Client: The patch we want to bind on this acyltransferase, from a Gammaproteobacteria bacterium, sets a mixed chemical problem. Lysines and an arginine put positive charge beside tyrosines, a phenylalanine and a small greasy valine. A binder has to answer the charge without giving up contact with the rings. The starting binder is a nanobody, numbered sequentially along the chain shown.

Target sequence: MQSLEGLKLGVDAERVLVGSSAENRAAALALVSQGKRFLHIYSRDLDHAIYDNPPFVEAVRKLALYSRYSQIRILVRNSEKIVSRGHGLVALAQQLSSFIQIRKPAPDHDGYNEAFLVVDKMGVLHRKLSDRYEGEVSFHAPEQAAVLVKFFDEVWELSEPDPQLRRLHI

Starting nanobody: QVQLQESGGGLVQPGGSLRLSCAASGSTISDDDVGWYRQAPGKQREPVAISDVDGDLSYAEPVKGRFTISRDNAQNKVYLQMNSLKPEDTAVYYCWLRDLEDFEDSWGQGTQVTVSS

Co-folded model of the target and the binder:
Amino acid sequence: MQSLEGLKLGVDAERVLVGSSAENRAAALALVSQGKRFLHIYSRDLDHAIYDNPPFVEAVRKLALYSRYSQIRILVRNSEKIVSRGHGLVALAQQLSSFIQIRKPAPDHDGYNEAFLVVDKMGVLHRKLSDRYEGEVSFHAPEQAAVLVKFFDEVWELSEPDPQLRRLHI
Amino acid sequence: QVQLQESGGGLVQPGGSLRLSCAASGSTISDDDVGWYRQAPGKQREPVAISDVDGDLSYAEPVKGRFTISRDNAQNKVYLQMNSLKPEDTAVYYCWLRDLEDFEDSWGQGTQVTVSS
Repeated sequence: MQSLEGLKLGVDAERVLVGSSAENRAAALALVSQGKRFLHIYSRDLDHAIYDNPPFVEAVRKLALYSRYSQIRILVRNSEKIVSRGHGLVALAQQLSSFIQIRKPAPDHDGYNEAFLVVDKMGVLHRKLSDRYEGEVSFHAPEQAAVLVKFFDEVWELSEPDPQLRRLHI
Repeated sequence: QVQLQESGGGLVQPGGSLRLSCAASGSTISDDDVGWYRQAPGKQREPVAISDVDGDLSYAEPVKGRFTISRDNAQNKVYLQMNSLKPEDTAVYYCWLRDLEDFEDSWGQGTQVTVSS
């Protein structure tokens, strides 16, 4: 993986390939650490290897508290691993529920197999197959971000809070 | 509604310098991200330099070391000092502003910069 050092959200359009959980974890952290307003995460199971670590959880906390306008939305299709193992990002969402919402997609469109993270409608981390780590990151991809956010919003409008996550005792 | 007005464009020889100015009115810029974009004929508008609300500065790779953005919150102005200009810098330059509340872009009318022998 090429270095992400010095890449600026909203400026640097370079696409960097990722191929491992560690590379995805580093890319997600680098993007979210520069966010000010929006975070969209679409995932099958909220990938513990990418998202359940203290640096990432703290970066999301900082984004959530950046201003009163911050909005973080997370779609998780399958919460079984979260329920059995816990998840730091889910715990954070319970603490900051006015800024961070987690929902479960309706089952009607289970044919969508991609996973993505979008920051400020500009930065994109995108995997074409949610059970693989091959993907790419860009700090300035507003056209790709717009396509992904439009899809996210369509799924979000039909989604509901996941009752299995309400029962977590953390 | 914020209104943005650019000035300072023109024709310059390669290696020359220009200073662009953007006057903001209708609102203060102190709580906003501000910057400059450019658009060459037949190309998409692209970011050039951004001064964010926290004072962090970001530059597109082709202009690093040659361009300097600054802002004057007291005068409600944004500047772009452009040194060592190249023909590739020829474009219409737009002042840009984004506030956190609406996350909507505001644009100036643009000022032409032409770098030619």

Consultant: One caution first: every structure and binding effect we discuss is a model's prediction, not a laboratory result. Each round starts from the template, the best design so far, and a round that scores below it is dropped.

Client: The first round makes I50A/S58G/R98K/F103Y. In CDR2, the binder's I50 packs against the target's V11 and S58 against K8. In CDR3, R98 grazes M122, while F103 lies on R37, F38 and D120. How does it fare?

Consultant: It scores far below the template, which stays as it was. The model finds no pose it trusts, so there are no new contacts to read. Trimming I50 to alanine probably leaves less greasy surface for V11, but four mutations move together and none can be singled out.

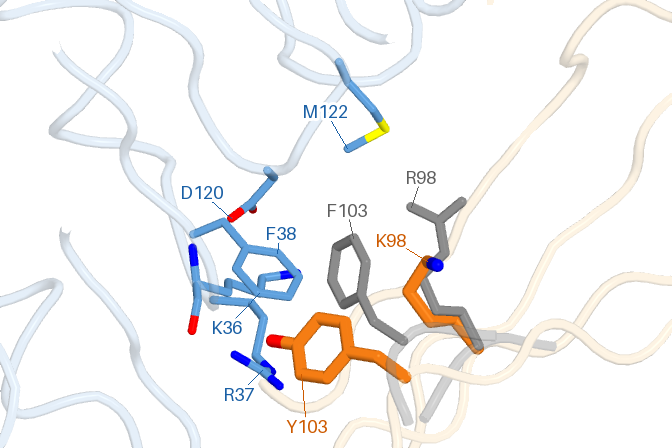
Close-up of F103Y and R98K laid onto the earlier design's pose, with the old side chains gray, the new ones orange and the target's K36, R37, F38, D120 and M122 blue. These views use one predicted model apiece and draw its polar contacts as dashes; some don't hold up in repeat predictions, and the text doesn't count them.

Client: Next, from the same template, D33E/I50L/L100A/E101D. D33, in CDR1, forms a salt bridge with the target's K36, and I50 packs on V11. In CDR3, L100 covers K36 and Y66 and its backbone hydrogen-bonds to R37; E101 packs on Y69 and hydrogen-bonds to it.

Consultant: This variant underperforms in silico by a wide margin, and the template stands. Again the model settles on no reliable pose. L100A removes most of a greasy side chain that covered Y66, a plausible part of the loss, though the round cannot separate it from the other three.

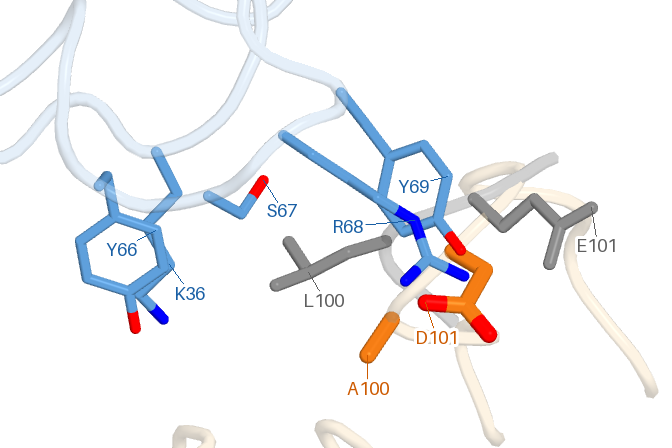
Close-up of L100A and E101D laid onto the earlier design's pose, with the target's K36, Y66, S67, R68 and Y69.

Client: What about L100E/E101L, which puts the acid at 100 and the greasy residue at 101? The old contacts are those just described: L100 on K36 and Y66, E101 on Y69.

Consultant: Predicted binding is greatly reduced, so the template is kept. Here the pose survives. E100 keeps only its backbone hydrogen bond to the target's R37, while L101 still packs on Y69 and gains a backbone hydrogen bond to R37, but the hydrogen bond to Y69 is gone. A charged side chain is likely a poor replacement for leucine's greasy cover over Y66.

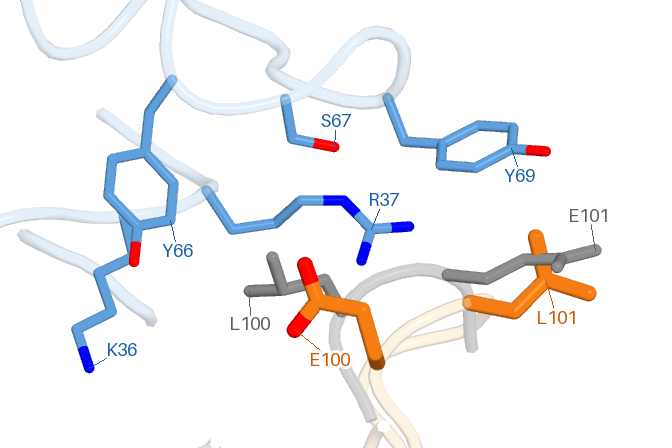
Close-up of L100E and E101L, with the target's K36, R37, Y66, S67 and Y69.

Client: The following round is D52A/D54E/Y59R/L100Y. In CDR2, D52 packs on the target's K36 and forms a salt bridge with it, D54 hydrogen-bonds to Y66, and Y59 just brushes V11. L100 has its contacts with K36, Y66 and R37.

Consultant: It lands far below the template, which does not change, and the predicted pose is lost. D52A deletes a negative charge facing K36, and Y59R adds a positive one to a binder meeting a basic patch; either could hurt. The tyrosine at 100 gets no clean test in this company.

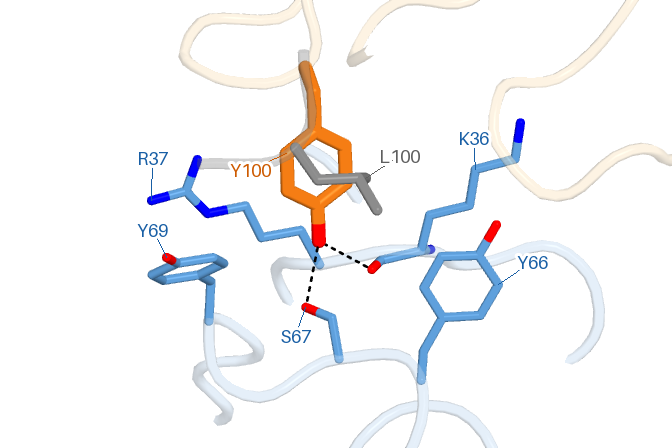
Close-up of L100Y, with the target's K36, R37, Y66, S67 and Y69.

Client: Then L57D/S58T/R98F/E101L. L57, in CDR2, has no steady contact with the target. S58 packs on K8, R98 skims M122, and E101 packs on and hydrogen-bonds to Y69.

Consultant: The computed result is much poorer than the template's, and the mutations are not carried forward. No dependable pose emerges. E101L kept a pose in an earlier round, so it is unlikely to be the whole story, and the contacts do not tell us which partner matters.

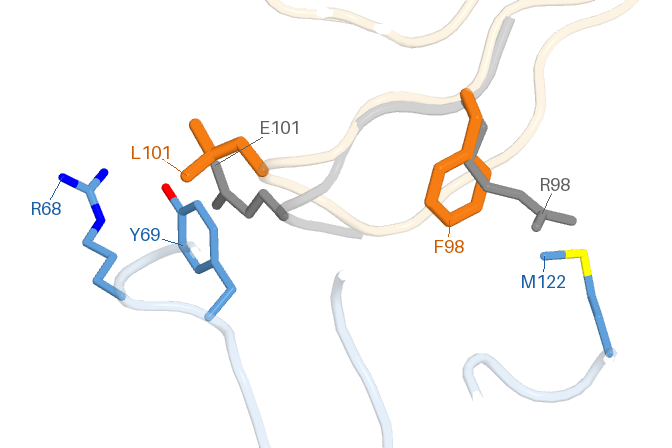
Close-up of E101L and R98F laid onto the earlier design's pose, with the target's R68, Y69 and M122.

Client: Now L57D/F103W. L57 still touches nothing steadily, and F103 packs on the target's R37, F38 and D120.

Consultant: This pair outperforms the template in silico and becomes the new one. W103 covers the same three residues, and D57 remains without a steady contact. L100 even loses its packing on K36 and Y66, so the contact list does not explain the gain. Tryptophan's larger aromatic surface may help, but L57D came along and shares any credit.

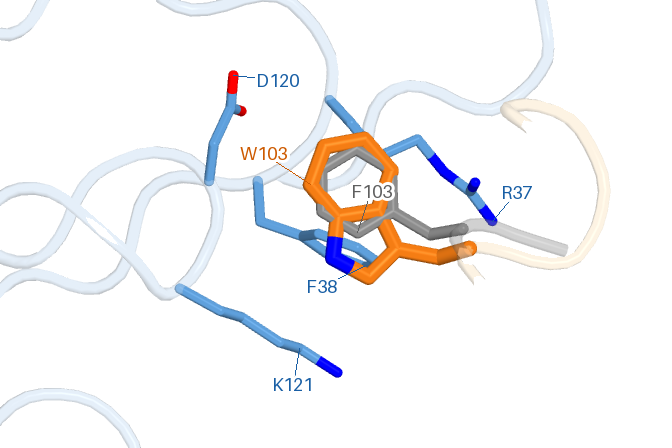
Close-up of F103W, with the target's R37, F38, D120 and K121.

Client: On that new template, D54G/E101S. D54 hydrogen-bonds to the target's Y66. E101 packs on Y69, hydrogen-bonds to it, and now also has a backbone hydrogen bond to R37.

Consultant: Predicted binding drops sharply, and the template holds. The model no longer commits to a pose. Both mutations remove an acid from a binder that faces lysine and arginine, which likely weakens the charge match, but the two effects cannot be told apart.

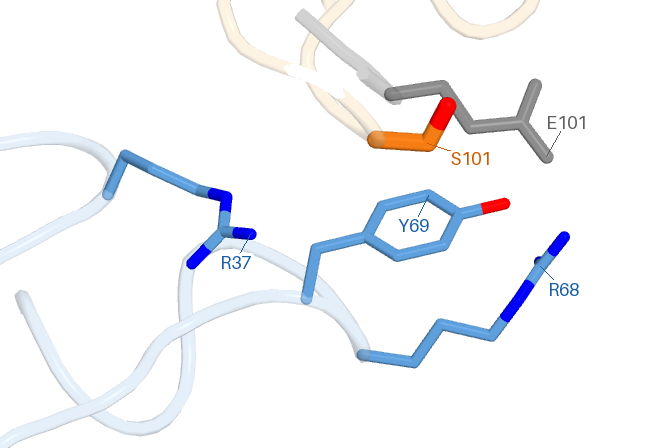
Close-up of E101S, with the target's R37, R68 and Y69.

Client: Next come D33G/S58P. D33 has its salt bridge with the target's K36, and S58 packs on K8.

Consultant: The double mutant scores far below the template and is set aside, again with no trustworthy pose. Proline is rigid and may not suit the CDR2 strand or loop around 58; glycine at 33 also gives up the charge. Which one does the damage is open.

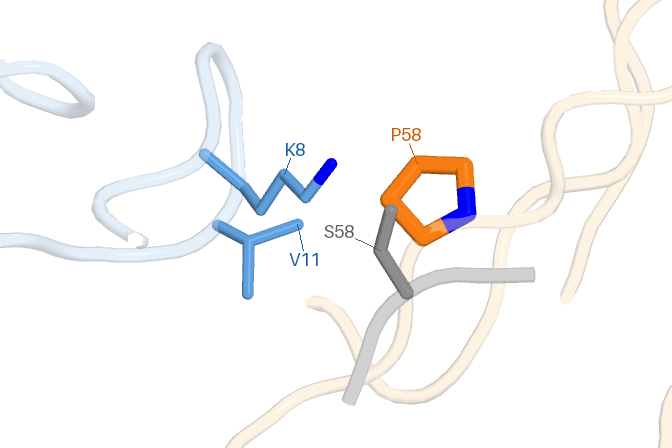
Close-up of S58P, with the target's K8 and V11.

Client: The next round changes D33S/Y59N/L100F/E101V. D33 bridges to the target's K36, Y59 barely meets V11, and L100 is down to its backbone hydrogen bond to R37. E101 has its backbone bond to R37 plus packing and a hydrogen bond on Y69.

Consultant: It scores above the template and replaces it. S33 makes no steady contact, and N59 only grazes V11. F100 packs on K36, R37, Y66, S67 and Y69 and keeps its backbone bond; V101 keeps its own backbone bond and the packing on Y69. Elsewhere, V53 now packs on Y66, and D54 adds packing there and a salt bridge with K36. The aromatic ring at 100 probably suits this tyrosine-rich patch, and D54's new bridge may offset the one lost at 33, though four mutations share the gain.

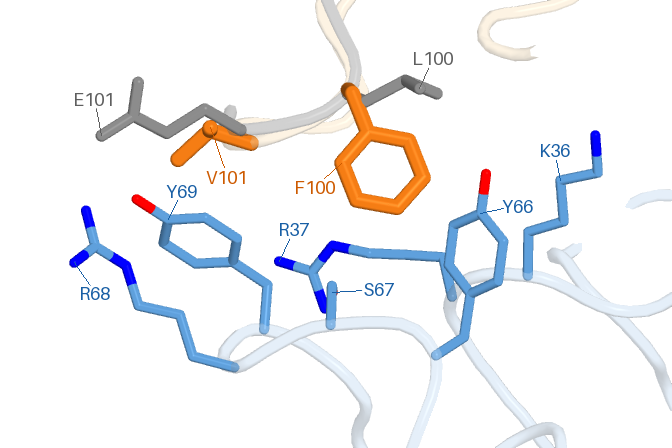
Close-up of L100F and E101V, with the target's K36, R37, Y66, S67, R68 and Y69.

Client: From there, I50L/D54E/V101L/W103L. I50 packs on the target's V11; D54 bridges to K36 and both packs on and hydrogen-bonds to Y66; V101 sits on Y69 with its backbone bonded to R37. W103 packs on R37, F38, D120 and K121, and its side chain hydrogen-bonds to the backbone of D120.

Consultant: The prediction is far worse, so the template remains, and the pose is lost. Leucine at 103 is greasy but has neither an aromatic ring nor a hydrogen-bonding group, a likely handicap. The other three changes are subtler, yet none is cleared.

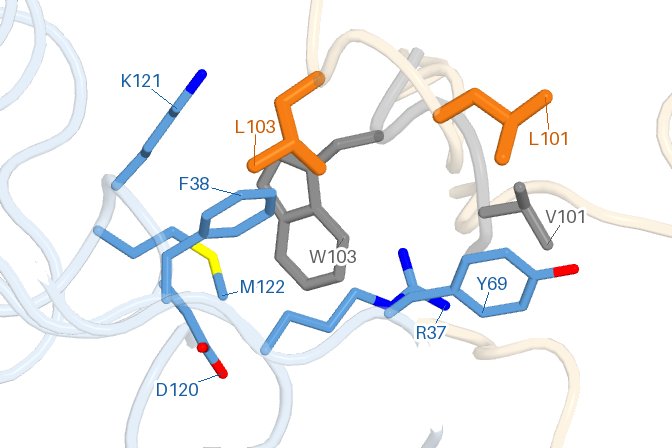
Close-up of W103L and V101L, with the target's R37, F38, Y69, D120, K121 and M122.

Client: And V53Y/R98M/F100E/W103F? V53 packs on the target's Y66, and R98 lightly touches D120 and M122. F100 and W103 hold the broad contacts you have just described.

Consultant: It falls far short of the template in silico, with no pose to rely on. F100E swaps a ring for a charge where the target offers tyrosines, and W103F gives up the group that bonds to D120's backbone. Both are reasonable suspects, not proven causes.

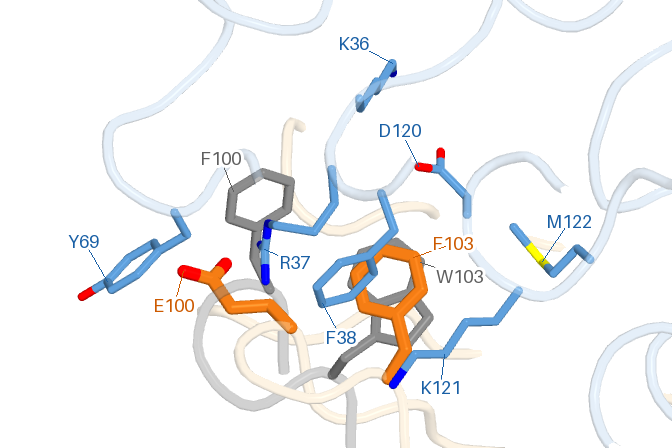
Close-up of W103F and F100E, with the target's K36, R37, F38, Y69, D120, K121 and M122.

Client: Next, I50H/R98L. I50 packs on the target's V11, and R98 brushes D120 and M122.

Consultant: Predicted binding is reduced, though less drastically, and the template stays. H50 packs on both G10 and V11, D52 gains packing on K36, and L98 only grazes M122. With contacts gained overall, the list does not account for the lower score. Histidine's polarity may suit V11 less well than isoleucine does.

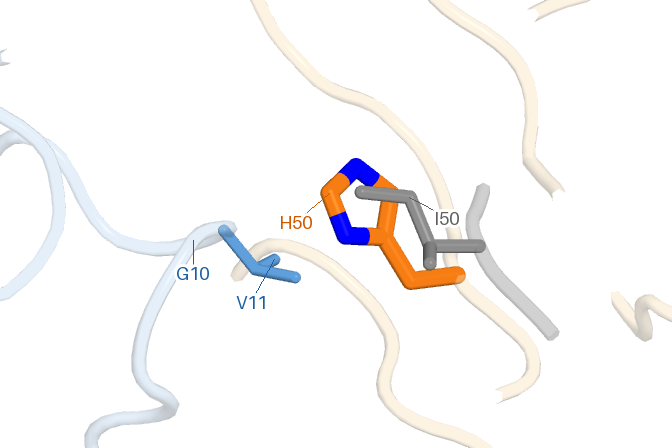
Close-up of I50H, with the target's G10 and V11.

Client: Then I50V/S58N/V101T/W103D. The old contacts are I50 on the target's V11, S58 on K8, V101 on Y69 with its backbone bond to R37, and W103 across R37, F38, D120 and K121, with its bond to D120's backbone.

Consultant: This one underperforms heavily in silico and is dropped; the pose does not hold. W103D replaces a large ring with a small acid beside the target's own acidic D120, so lost packing and charge repulsion are both likely. The milder changes cannot be judged from it.

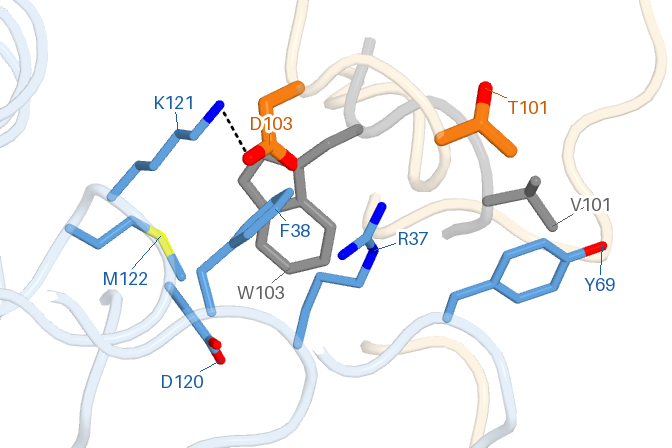
Close-up of W103D and V101T, with the target's R37, F38, Y69, D120, K121 and M122.

Client: Now D57L/F100L/V101E/W103F, which restores four of the starting residues at once. D57 has no steady contact, and the other three hold their CDR3 contacts as before.

Consultant: It scores below the template, which is kept. L57 still touches nothing steadily. L100 loses S67 but keeps K36, R37, Y66, Y69 and its backbone bond. E101 regains a hydrogen bond to Y69, and D52 packs on K36. F103 loses K121 and the bond to D120's backbone. Less aromatic surface at 100 and 103 is the likeliest reason, but the four are not separated.

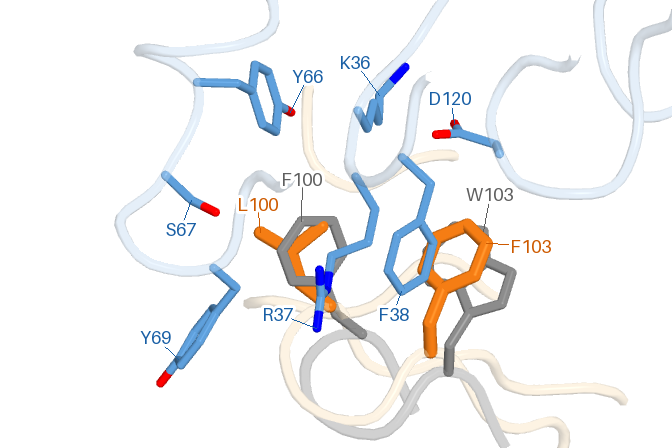
Close-up of F100L and W103F, with the target's K36, R37, F38, Y66, S67, Y69 and D120.

Client: And V101S/W103Y? V101 packs on the target's Y69 with its backbone bonded to R37; W103 has its packing and its bond to D120's backbone.

Consultant: Predicted binding is reduced again, and the template is unchanged. Every contact listed for the two old residues is still there, so the contacts do not explain the drop. Both new side chains offer less greasy surface, which may be the cost.

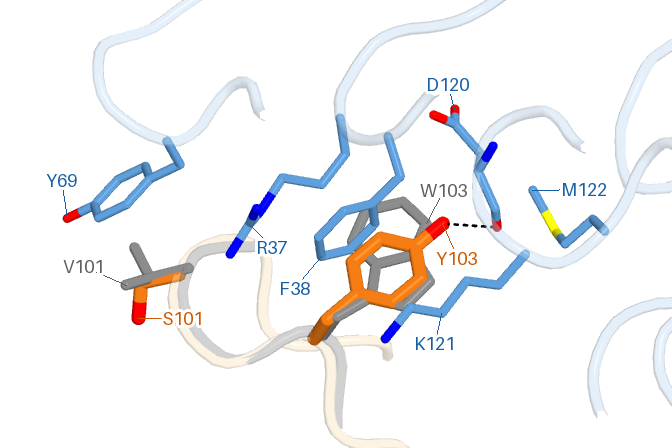
Close-up of W103Y and V101S, with the target's R37, F38, Y69, D120, K121 and M122.

Client: Which design comes out on top, then?

Consultant: The one from the D33S/Y59N/L100F/E101V round, which also carries L57D/F103W. It scores far above the starting nanobody, and its predicted interface is confident.

Final nanobody: QVQLQESGGGLVQPGGSLRLSCAASGSTISDDSVGWYRQAPGKQREPVAISDVDGDDSNAEPVKGRFTISRDNAQNKVYLQMNSLKPEDTAVYYCWLRDFVDWEDSWGQGTQVTVSS

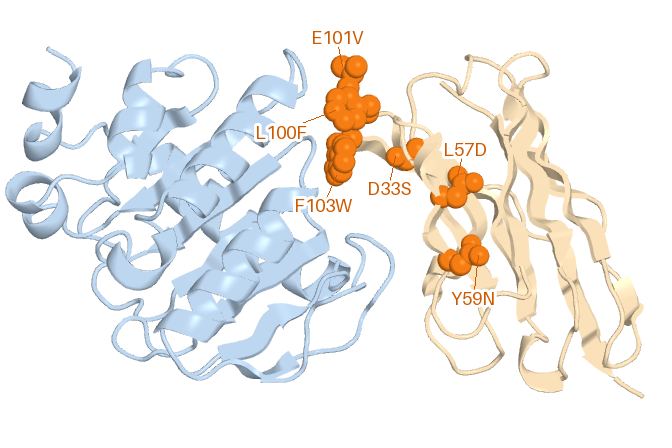
The whole final complex, target pale blue and binder pale orange, with the side chains that differ from the start as orange spheres.

Client: So what does this target want from a binder?

Consultant: The predictions favor a large aromatic at 103. Tryptophan is in the best design, and tyrosine, phenylalanine, leucine and aspartate all appear in rounds that score below it. At 100 they favor phenylalanine over the target's Y66 and Y69; leucine is workable but sits in weaker designs, and glutamate did poorly in both its rounds. Tyrosine there had no fair test.

At 101, valine over Y69 is the best seen, though always judged in company. Keep acids at 52 and 54 to face K36; every round that altered either did far worse, even with D54E. The acid at 33 seems dispensable, at least once D54 reaches K36.

Leave I50 against V11 and S58 against K8, since no replacement at either appears in an improved design. The same goes for R98, despite its faint contact. P47, packing on V11 and H140, was never varied, so its importance is untested. Avoid charge at 100, an acid at 103 and several changes at once, because a lost pose then teaches little about any one of them.